# Fitting a minibinder to an aromatic and charged site on an NlpC/P60 protein

This site on an NlpC/P60 domain-containing protein from Oscillibacter asks a binder to match two kinds of chemistry at once. Tyrosines, prolines and small nonpolar residues offer surface to bury, but among them lie aspartates and arginines that are costly to remove from water without a partner. All structures and binding effects described here are computed, and none has been checked by experiment.

Target sequence: MKTPLSNVEKTECPSGVVPGLRTLKNLLTTALAPMGSVLYVYGGGWNREDTGAGPQAVRIGLAPEWCGFFRAQNRCYCYRDYYPVLGQNLYYYAGLDCSGYLGWTVYNTLHDRDDLPGYVCSAVSMAGDFARRGWGCLTEIGEENALRPGDICSMAGHVWLCMGTCGDGSVLLAHSTPSDSRAGCPGGGVQLSALSPGDTDCCQALALAEAVMRRCPAWYARYAPVRKPWDVYTDFSGGVFRWALDRGVLTDPEGLAGLSAGAVLAQIFGGAGLSCPPG

Starting minibinder, 91 residues: MPFEEAKLMVSRMLEKLLKYFGIENVDEKVEELKNKLEEYKERTGKDELSPDEIDEMMDILEKYALKVLKDKSPEIIEEAKEKLKEYRNAF

This is the structural model for those sequences.
């Protein structure tokens, strides 16, 4: 086992993650590594000098503080109790917000060392920032250009990673987001969620999110997977970034870019044997 | 959340809602909402919003949207309320 015990593991090489392996499969696998053990914290994961944030955006592997904070909390966790005080974010190291999560995910895919600049920036700007780095292009989603695994979707107030689409038109996504616990407390964290064009819970993406998040029993005891509002999450007011997999910093030798969400998950879980997720 | 990001998010929500119901002059109505959100910022003096202040921004959106829709059928008004409830889950 990689042993997801109550003990906090060193995070330099978490299960299923190969730092610096620049493939789409590794990006998506890295995105899953914090699932079920990292709570939502506003400003979590920011390490830019002007914010006072710590170095967690460039941390290789999972920060032990994330799992420690998760274990210290329960289903009554309220992210509002850990919001900045007097303009200072005292809790940025305890979890991840949406941009901190995506910045960490990308950093751990592109690098195997913790002394390079991180990639965290405002959620609405992240897709554009990645395009300006030459890693790919902003792309317009529509009838002739559907979302694909690996697309990074920026909007006002949030940024999320597309894990893929489903046959019924629903979308599976990875992000760090507030969400209500089963006790009704506004907590949340790194999780899979679903989008459905009709905003219906009876969708393939939500079933996939359920199947994955059940593998994280401590998390699942506190949180059911959530569906997010289609109109808001598909607004794309900050753009949709798509990796240039033919000549950019990532490649796709496993061929995940053309797969459905279910097929992507099958590649990540079914062929590799299950490592127990942390937490 | 920075006020400017909350304002953008809430303003886009109104735009989507009104277009969904086929309301005319959406741009003008979005600008009117933005002005109400700016008035809120002036009253509170905050450039960085707490979650409670984000809830208050959503209350402003809801009040304004339902005012715009007040002469529509009860079915439309109820659907709008459900979509607005759903939109709060985006935060």
């Amino acid at each position: 086992m990689k042993t997801p015990l109550s003990n906090v593991e060193k995070t330099e090489c978490p299960s299923g993650v190969v730092p610096g392996l620049r493939t789409l499969k590794n990006l998506l696998t890295t995105a899953l590594a914090p699932m079920g053990s990292v709570l939502y914290v506003y400003g979590g994961g920011w390490n830019r000098e002007d914010t006072g944030a710590g170095p967690q955006a460039v941390r290789i592997g999972l920060a032990p503080e994330w799992c420690g904070f998760f274990r210290a909390q329960n289903r009554c966790y309220c992210y509002r109790d850990y919001y900045p005080v007097l303009g200072q974010n005292l809790y940025y190291y305890a979890g991840l917000d949406c941009s901190g999560y995506l910045g960490w995910t990308v950093y751990n895919t592109l690098h195997d060392r913790d002394d390079l600049p991180g990639y965290v920036c405002s959620a609405v700007s992240m897709a554009g920032d990645f395009a300006r780095r030459g890693w790919g292009c902003l792309t317009e989603i529509g009838e002739e250009n559907a979302l694909r695994p690996g697309d990074i979707c920026s909007m006002a107030g949030h940024v999320w990673l597309c894990m893929g689409t489903c046959g019924d038109g629903s979308v599976l996504l990875a992000h760090s987001t507030p969400s209500d616990s089963r006790a009704g407390c506004p907590g949340g964290g790194v999780q899979l969620s679903a989008l459905s064009p009709g905003d219906t819970d009876c969708c393939q993406a939500l079933a996939l999110a359920e199947a994955v998040m059940r593998r994280c029993p401590a998390w699942y005891a506190r949180y059911a997977p959530v569906r997010k509002p289609w109109d808001v999450y598909t607004d794309f007011s900050g753009g949709v970034f798509r990796w240039a997999l033919d000549r950019g910093v990532l490649t796709d030798p496993e061929g995940l870019a053309g797969l459905s969400a279910g097929a992507v998950l099958a590649q990540i879980f079914g062929g590799a044997g299950l490592s127990c997720p942390p937490g | 959340m920075p006020f400017e990001e909350a304002k953008l998010m809430v303003s886009r929500m109104l735009e989507k809602l009104l277009k969904y119901f086929g309301i005319e002059n959406v741009d003008e109505k979005v600008e009117e909402l933005k002005n109400k959100l700016e008035e809120y910022k002036e009253r509170t003096g905050k450039d960085e919003l707490s979650p409670d202040e984000i809830d208050e921004m959503m209350d402003i959106l809801e009040k304004y949207a339902l005012k715009v829709l007040k002469d529509k059928s009860p079915e439309i008004i109820e659907e709008a309320k459900e979509k607005l409830k759903e939109y709060r889950n985006a935060f």

Binder helix 1 lies against target Ala156, Val232 and Asp235, while helix 4 meets the target stretch from Arg227 to Val232. Helix 3 and the loop before it face target Tyr42, Tyr79, Arg80 and Tyr83. Every edit is in the binder, and each variant is compared with the parent sequence, meaning the best design up to that point.

## R12N

Binder Arg12, in helix 1, rests against target Asp235 and forms a salt bridge with it. Changing it to asparagine is predicted to destabilize the complex, and the edit is dropped. Asn12 still hydrogen-bonds to Asp235, but binder Lys16 also loses its salt bridge to that residue. A short, neutral amide probably compensates the carboxylate less well than arginine does.

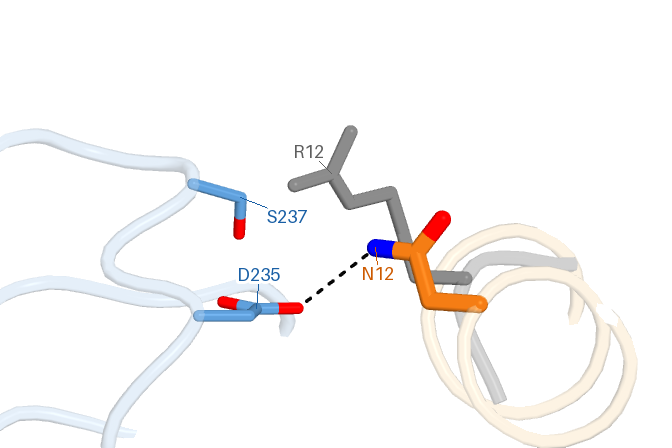
R12N beside target Asp235 and Ser237, with the old side chain in gray, the new one in orange and target residues in blue. Here and below, any dashes link polar atoms that lie close in one sampled model; only those that persist from model to model count as bonds in the text.

## L8E/L14A

Both leucines belong to binder helix 1, where Leu8 touches target Ala156 and Leu14 has no consistent target contact. Predicted stability is about the same, so the parent sequence stays. Glu8 still lies against Ala156, and binder Arg12 gains contact with target Ser237. The glutamate's methylene groups may stand in for part of the leucine.

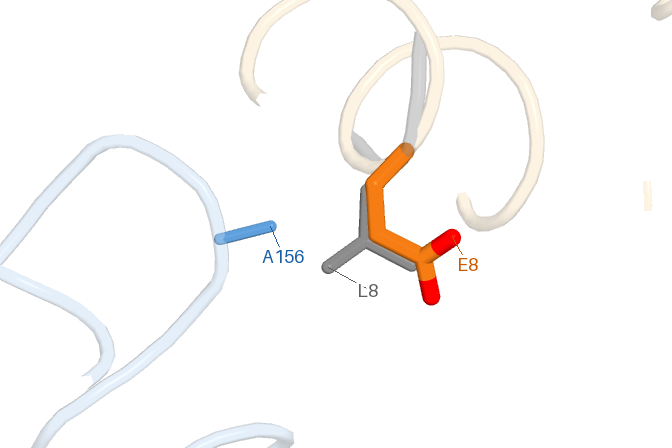
L8E next to target Ala156.

## E48D/P51E

Binder Glu48, in a loop, contacts and hydrogen-bonds to target Tyr42, while Pro51 in binder helix 3 nestles against target Tyr79, Arg80 and Tyr83. The pair of edits is computed to be strongly unfavorable and is discarded. No reliable bound arrangement emerges. Shorter reach at position 48 or loss of the compact proline ring could be responsible, but the two cannot be separated.

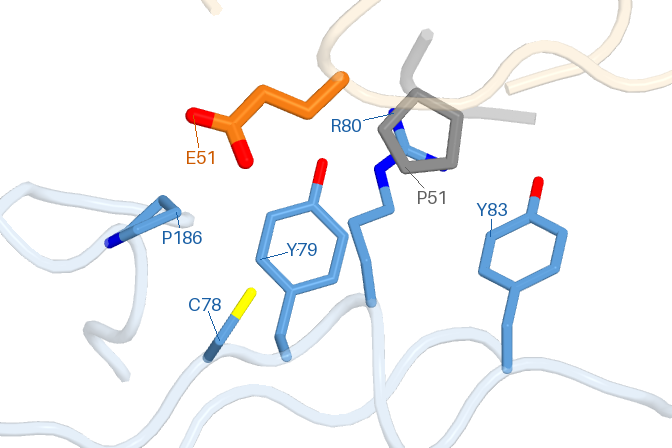
P51E among target residues including Tyr79, Arg80 and Tyr83.

## K16H

Lys16 of binder helix 1 lies against target Asp235 and pairs with its charge. Histidine here is computed to be roughly neutral and is not adopted. His16 touches target Asp231 and Asp235, hydrogen-bonding to Asp235 and to the backbone of Asp231. These bonds plausibly offset the lost salt bridge.

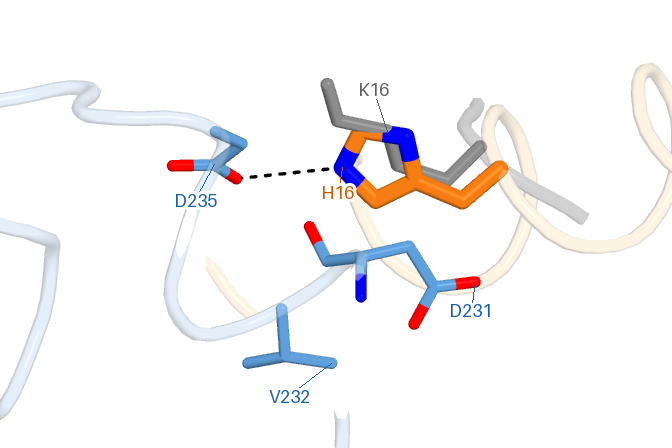
K16H with target Asp231, Val232 and Asp235.

## Y87A

In helix 4, binder Tyr87 covers target Asp231 and Val232 and hydrogen-bonds to the aspartate. Cutting it back to alanine is predicted to destabilize the complex severely, so tyrosine stays. The binder can no longer be placed with confidence, probably because a methyl group replaces neither the ring's broad surface nor its hydroxyl.

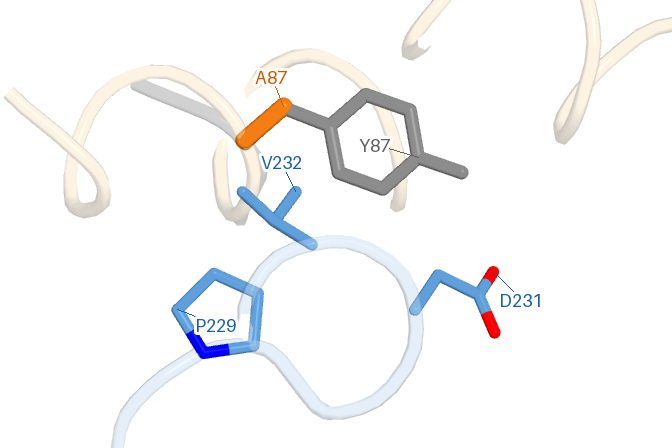
Y87A laid onto the parent sequence's pose, with target Pro229, Asp231 and Val232.

## M9K/K83E

Met9 in binder helix 1 contacts target Ala156, and Lys83 in binder helix 4 forms a salt bridge with target Asp231. Together the edits are computed to be highly unfavorable, and neither is kept. The modeled placement is too uncertain to assign contacts. Lys9 might bury a charge at a nonpolar spot and Glu83 might repel Asp231, though either alone could account for the result.

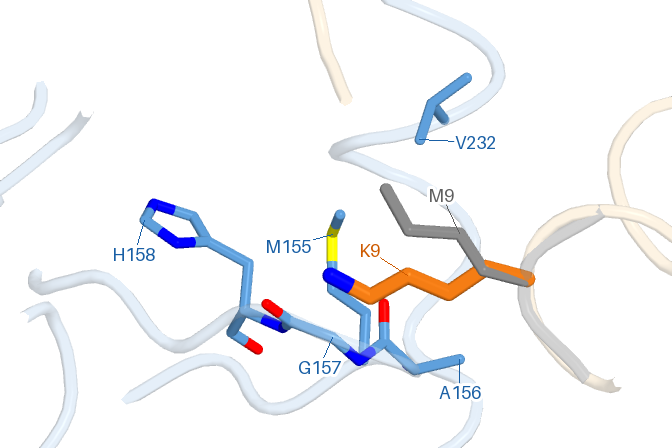
M9K superimposed on the parent sequence's pose, near target Met155, Ala156 and Val232.

## R12S/S50N

This variant replaces binder Arg12, the salt-bridge partner of target Asp235, and binder Ser50, a loop residue that grazes target Tyr83. It is predicted to destabilize the complex and is set aside. Ser12 hydrogen-bonds to Asp235 and Asn50 settles against Tyr83, while binder Leu8 loses contact with target Ala156. The resemblance to R12N suggests that losing arginine is the main cost.

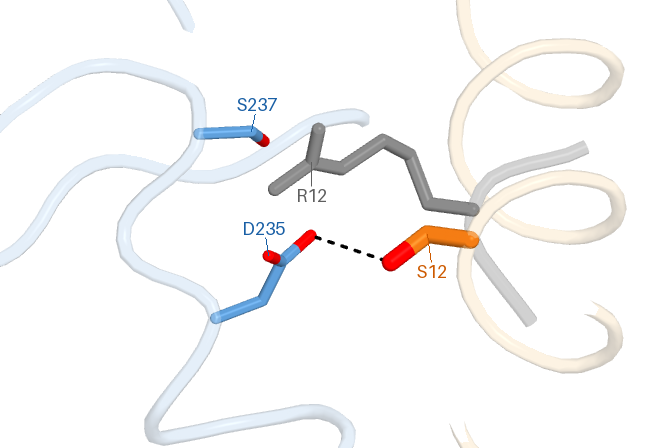
R12S near target Asp235 and Ser237.

## T44I/S50N

Thr44 in binder helix 2 has no lasting contact with the target, and binder Ser50 only brushes target Tyr83. The combination is predicted to stabilize the complex and becomes the parent sequence. Asn50 now rests on Tyr83, Ile44 still makes no steady target contact, and binder Arg12 adds contact with target Ser237. Better coverage of the tyrosine may help, as may isoleucine's greater preference for helices, but neither edit is tested alone.

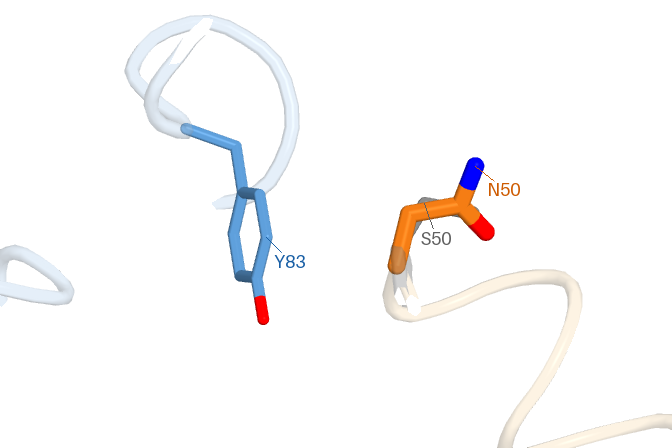
S50N beside target Tyr83.

## R12L/Y87L

Binder Arg12 now touches target Ser237 as well as pairing with Asp235, and binder Tyr87 contacts target Asp231 and Val232. Leucine at both positions is computed to be very unfavorable, and the variant is rejected. Leu12 touches Asp235 without a salt bridge, while Leu87 contacts target Pro229 instead. Binder Lys83 loses its bridge to Asp231, although binder Met1 gains contact with target Gly157. Nonpolar side chains seem to leave the two aspartates short of partners.

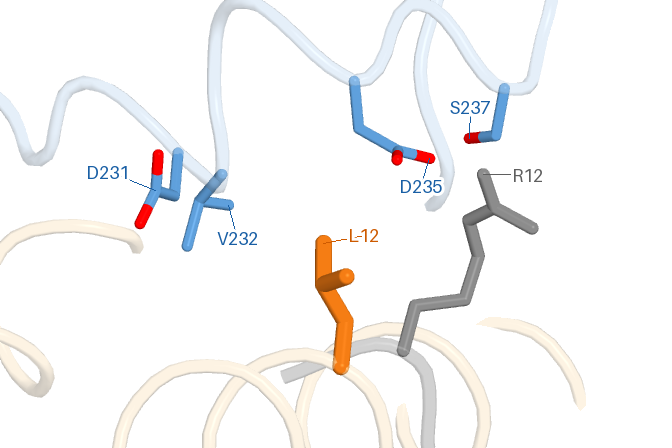
R12L with target Asp231, Val232, Asp235 and Ser237.

## E86K

Glu86, in binder helix 4, forms a salt bridge with target Arg227 but also sits near the negative charge of target Asp199. Swapping it for lysine makes no clear difference to predicted stability, so glutamate stays. Lys86 has only light contact with target Asp199 and Pro229. Relief of the repulsion from Asp199 may roughly balance the lost bridge to Arg227.

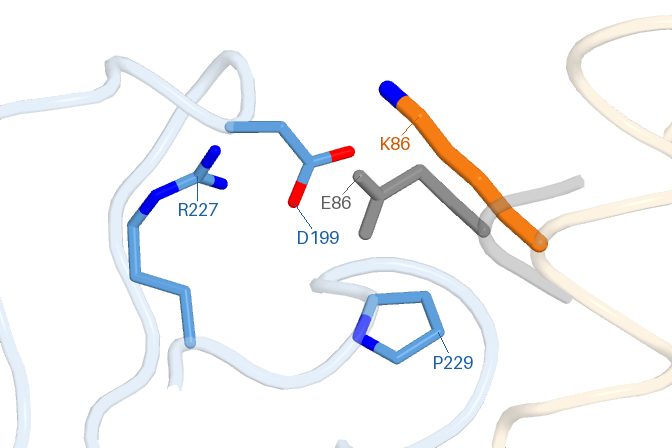
E86K near target Asp199, Arg227 and Pro229.

## E5R/R12N

In binder helix 1, Glu5 skims target Ser122, Val124, Ala156 and Gly157, while Arg12 engages target Asp235 and Ser237. A large destabilization is predicted for these edits, so the parent sequence stands. The binder shifts, with Arg5 against Gly157 and Asn12 only faintly touching Ala156 and Ser237. Binder Met13 and Asn50 lose contact with target Val232 and Tyr83, respectively, and binder Asp52 loses its salt bridge to target Arg80. An arginine at position 5 apparently cannot replace the one at position 12.

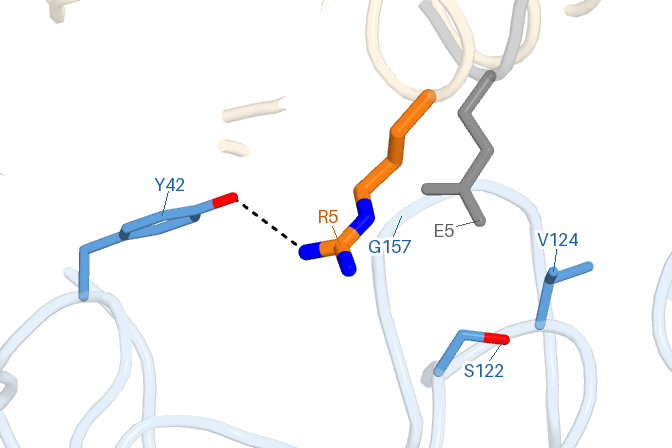
E5R among target Tyr42, Ser122, Val124 and Gly157.

## M1I/P51F

Binder Met1, at the N-terminus, makes backbone hydrogen bonds to target Tyr42 and Tyr83, and binder Pro51 fits against target Tyr79, Arg80 and Tyr83. This variant is predicted to destabilize the complex greatly and is not carried forward. It yields no dependable binding geometry. Phenylalanine may be too bulky for the proline's niche. A need for proline would also fit E48D/P51E, but both variants contain a second edit.

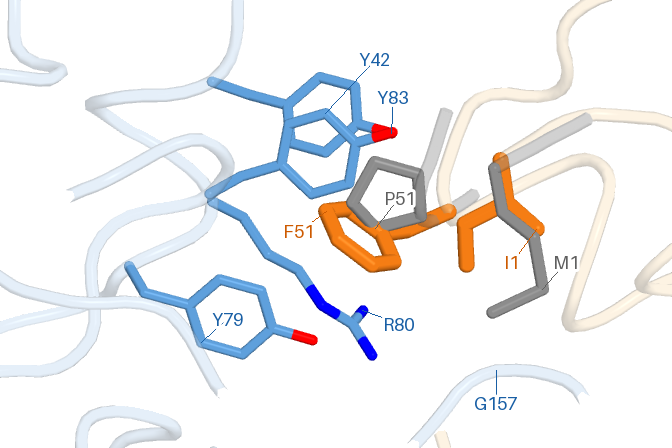
P51F and M1I with target Tyr42, Tyr79, Arg80, Tyr83 and Gly157.

## E48F

In the current parent sequence, binder loop residue Glu48 makes only glancing contact with target Tyr42. Phenylalanine here is computed to be favorable and joins the parent sequence. Phe48 lies against target Tyr42, Tyr83 and Pro84, whose rings likely suit an aromatic neighbor better than a carboxylate. Binder Glu5 also gains contact with target Gly157. The predicted benefit comes despite binder Met1 losing its hydrogen bond to Tyr42 and binder Asn50 losing its packing against Tyr83.

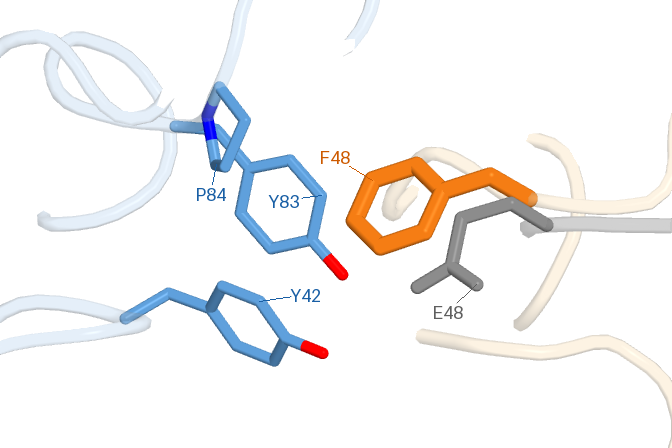
E48F beside target Tyr42, Tyr83 and Pro84.

## R43K

Arg43, in binder helix 2, has no persistent target contact. With lysine in its place, computed stability is essentially unchanged, and the edit is left out. Lys43 likewise has no regular target partner, so an exchange that preserves charge probably alters little at the interface.

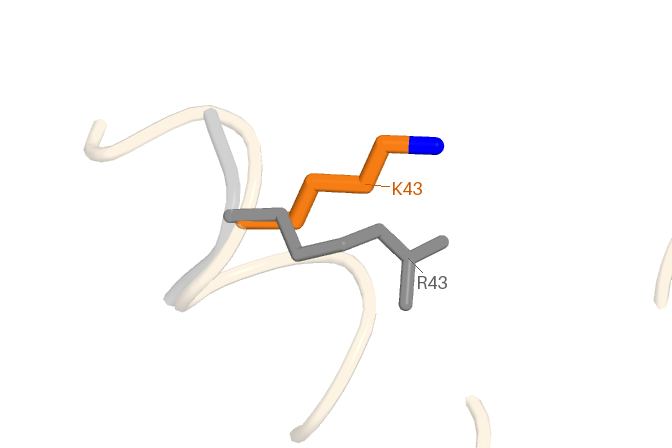
R43K, with no target residue close enough to draw.

## The resulting design: T44I/E48F/S50N

The best design overall carries T44I/E48F/S50N. It is computed to be far more favorable than the starting minibinder, and its interface is modeled with confidence.

Final sequence: MPFEEAKLMVSRMLEKLLKYFGIENVDEKVEELKNKLEEYKERIGKDFLNPDEIDEMMDILEKYALKVLKDKSPEIIEEAKEKLKEYRNAF

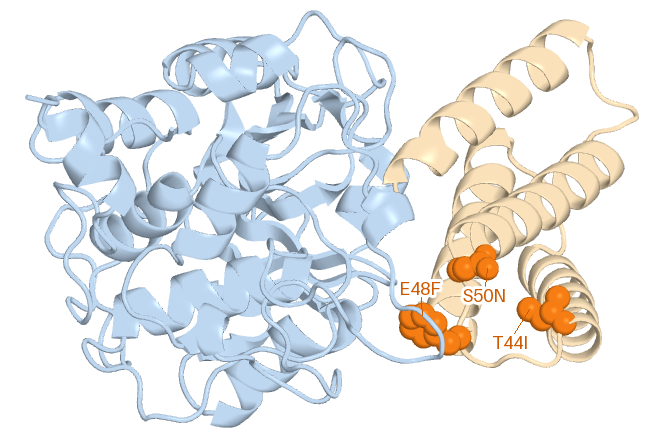
The whole final complex, with the target in pale blue, the binder in pale orange and the side chains changed by T44I/E48F/S50N as orange spheres.

## What this target wants from a binder

At target Asp231 and Asp235, the predictions favor positive charges and hydrogen-bond donors: binder Arg12, Lys83 and Tyr87, with either lysine or histidine at position 16. The evidence is firmest for Arg12 and Tyr87, where single edits are computed to be unfavorable, and it argues against short or purely aliphatic replacements. Nearby, binder Met9 covers target Ala156, and binder Met13 and Ala90 join Tyr87 against target Val232. Binder positions 8 and 86 appear more tolerant.

At the target's tyrosine patch, the predictions favor an aromatic ring at binder position 48 and retention of the compact Pro51, with binder Asp55 pairing with target Arg80. Binder Ile44 and Asn50 are supported only as a pair. Charged or bulky residues at position 51, lysine at position 9 and an acid at position 83 look best avoided, although each of those cautions rests on a variant with two edits.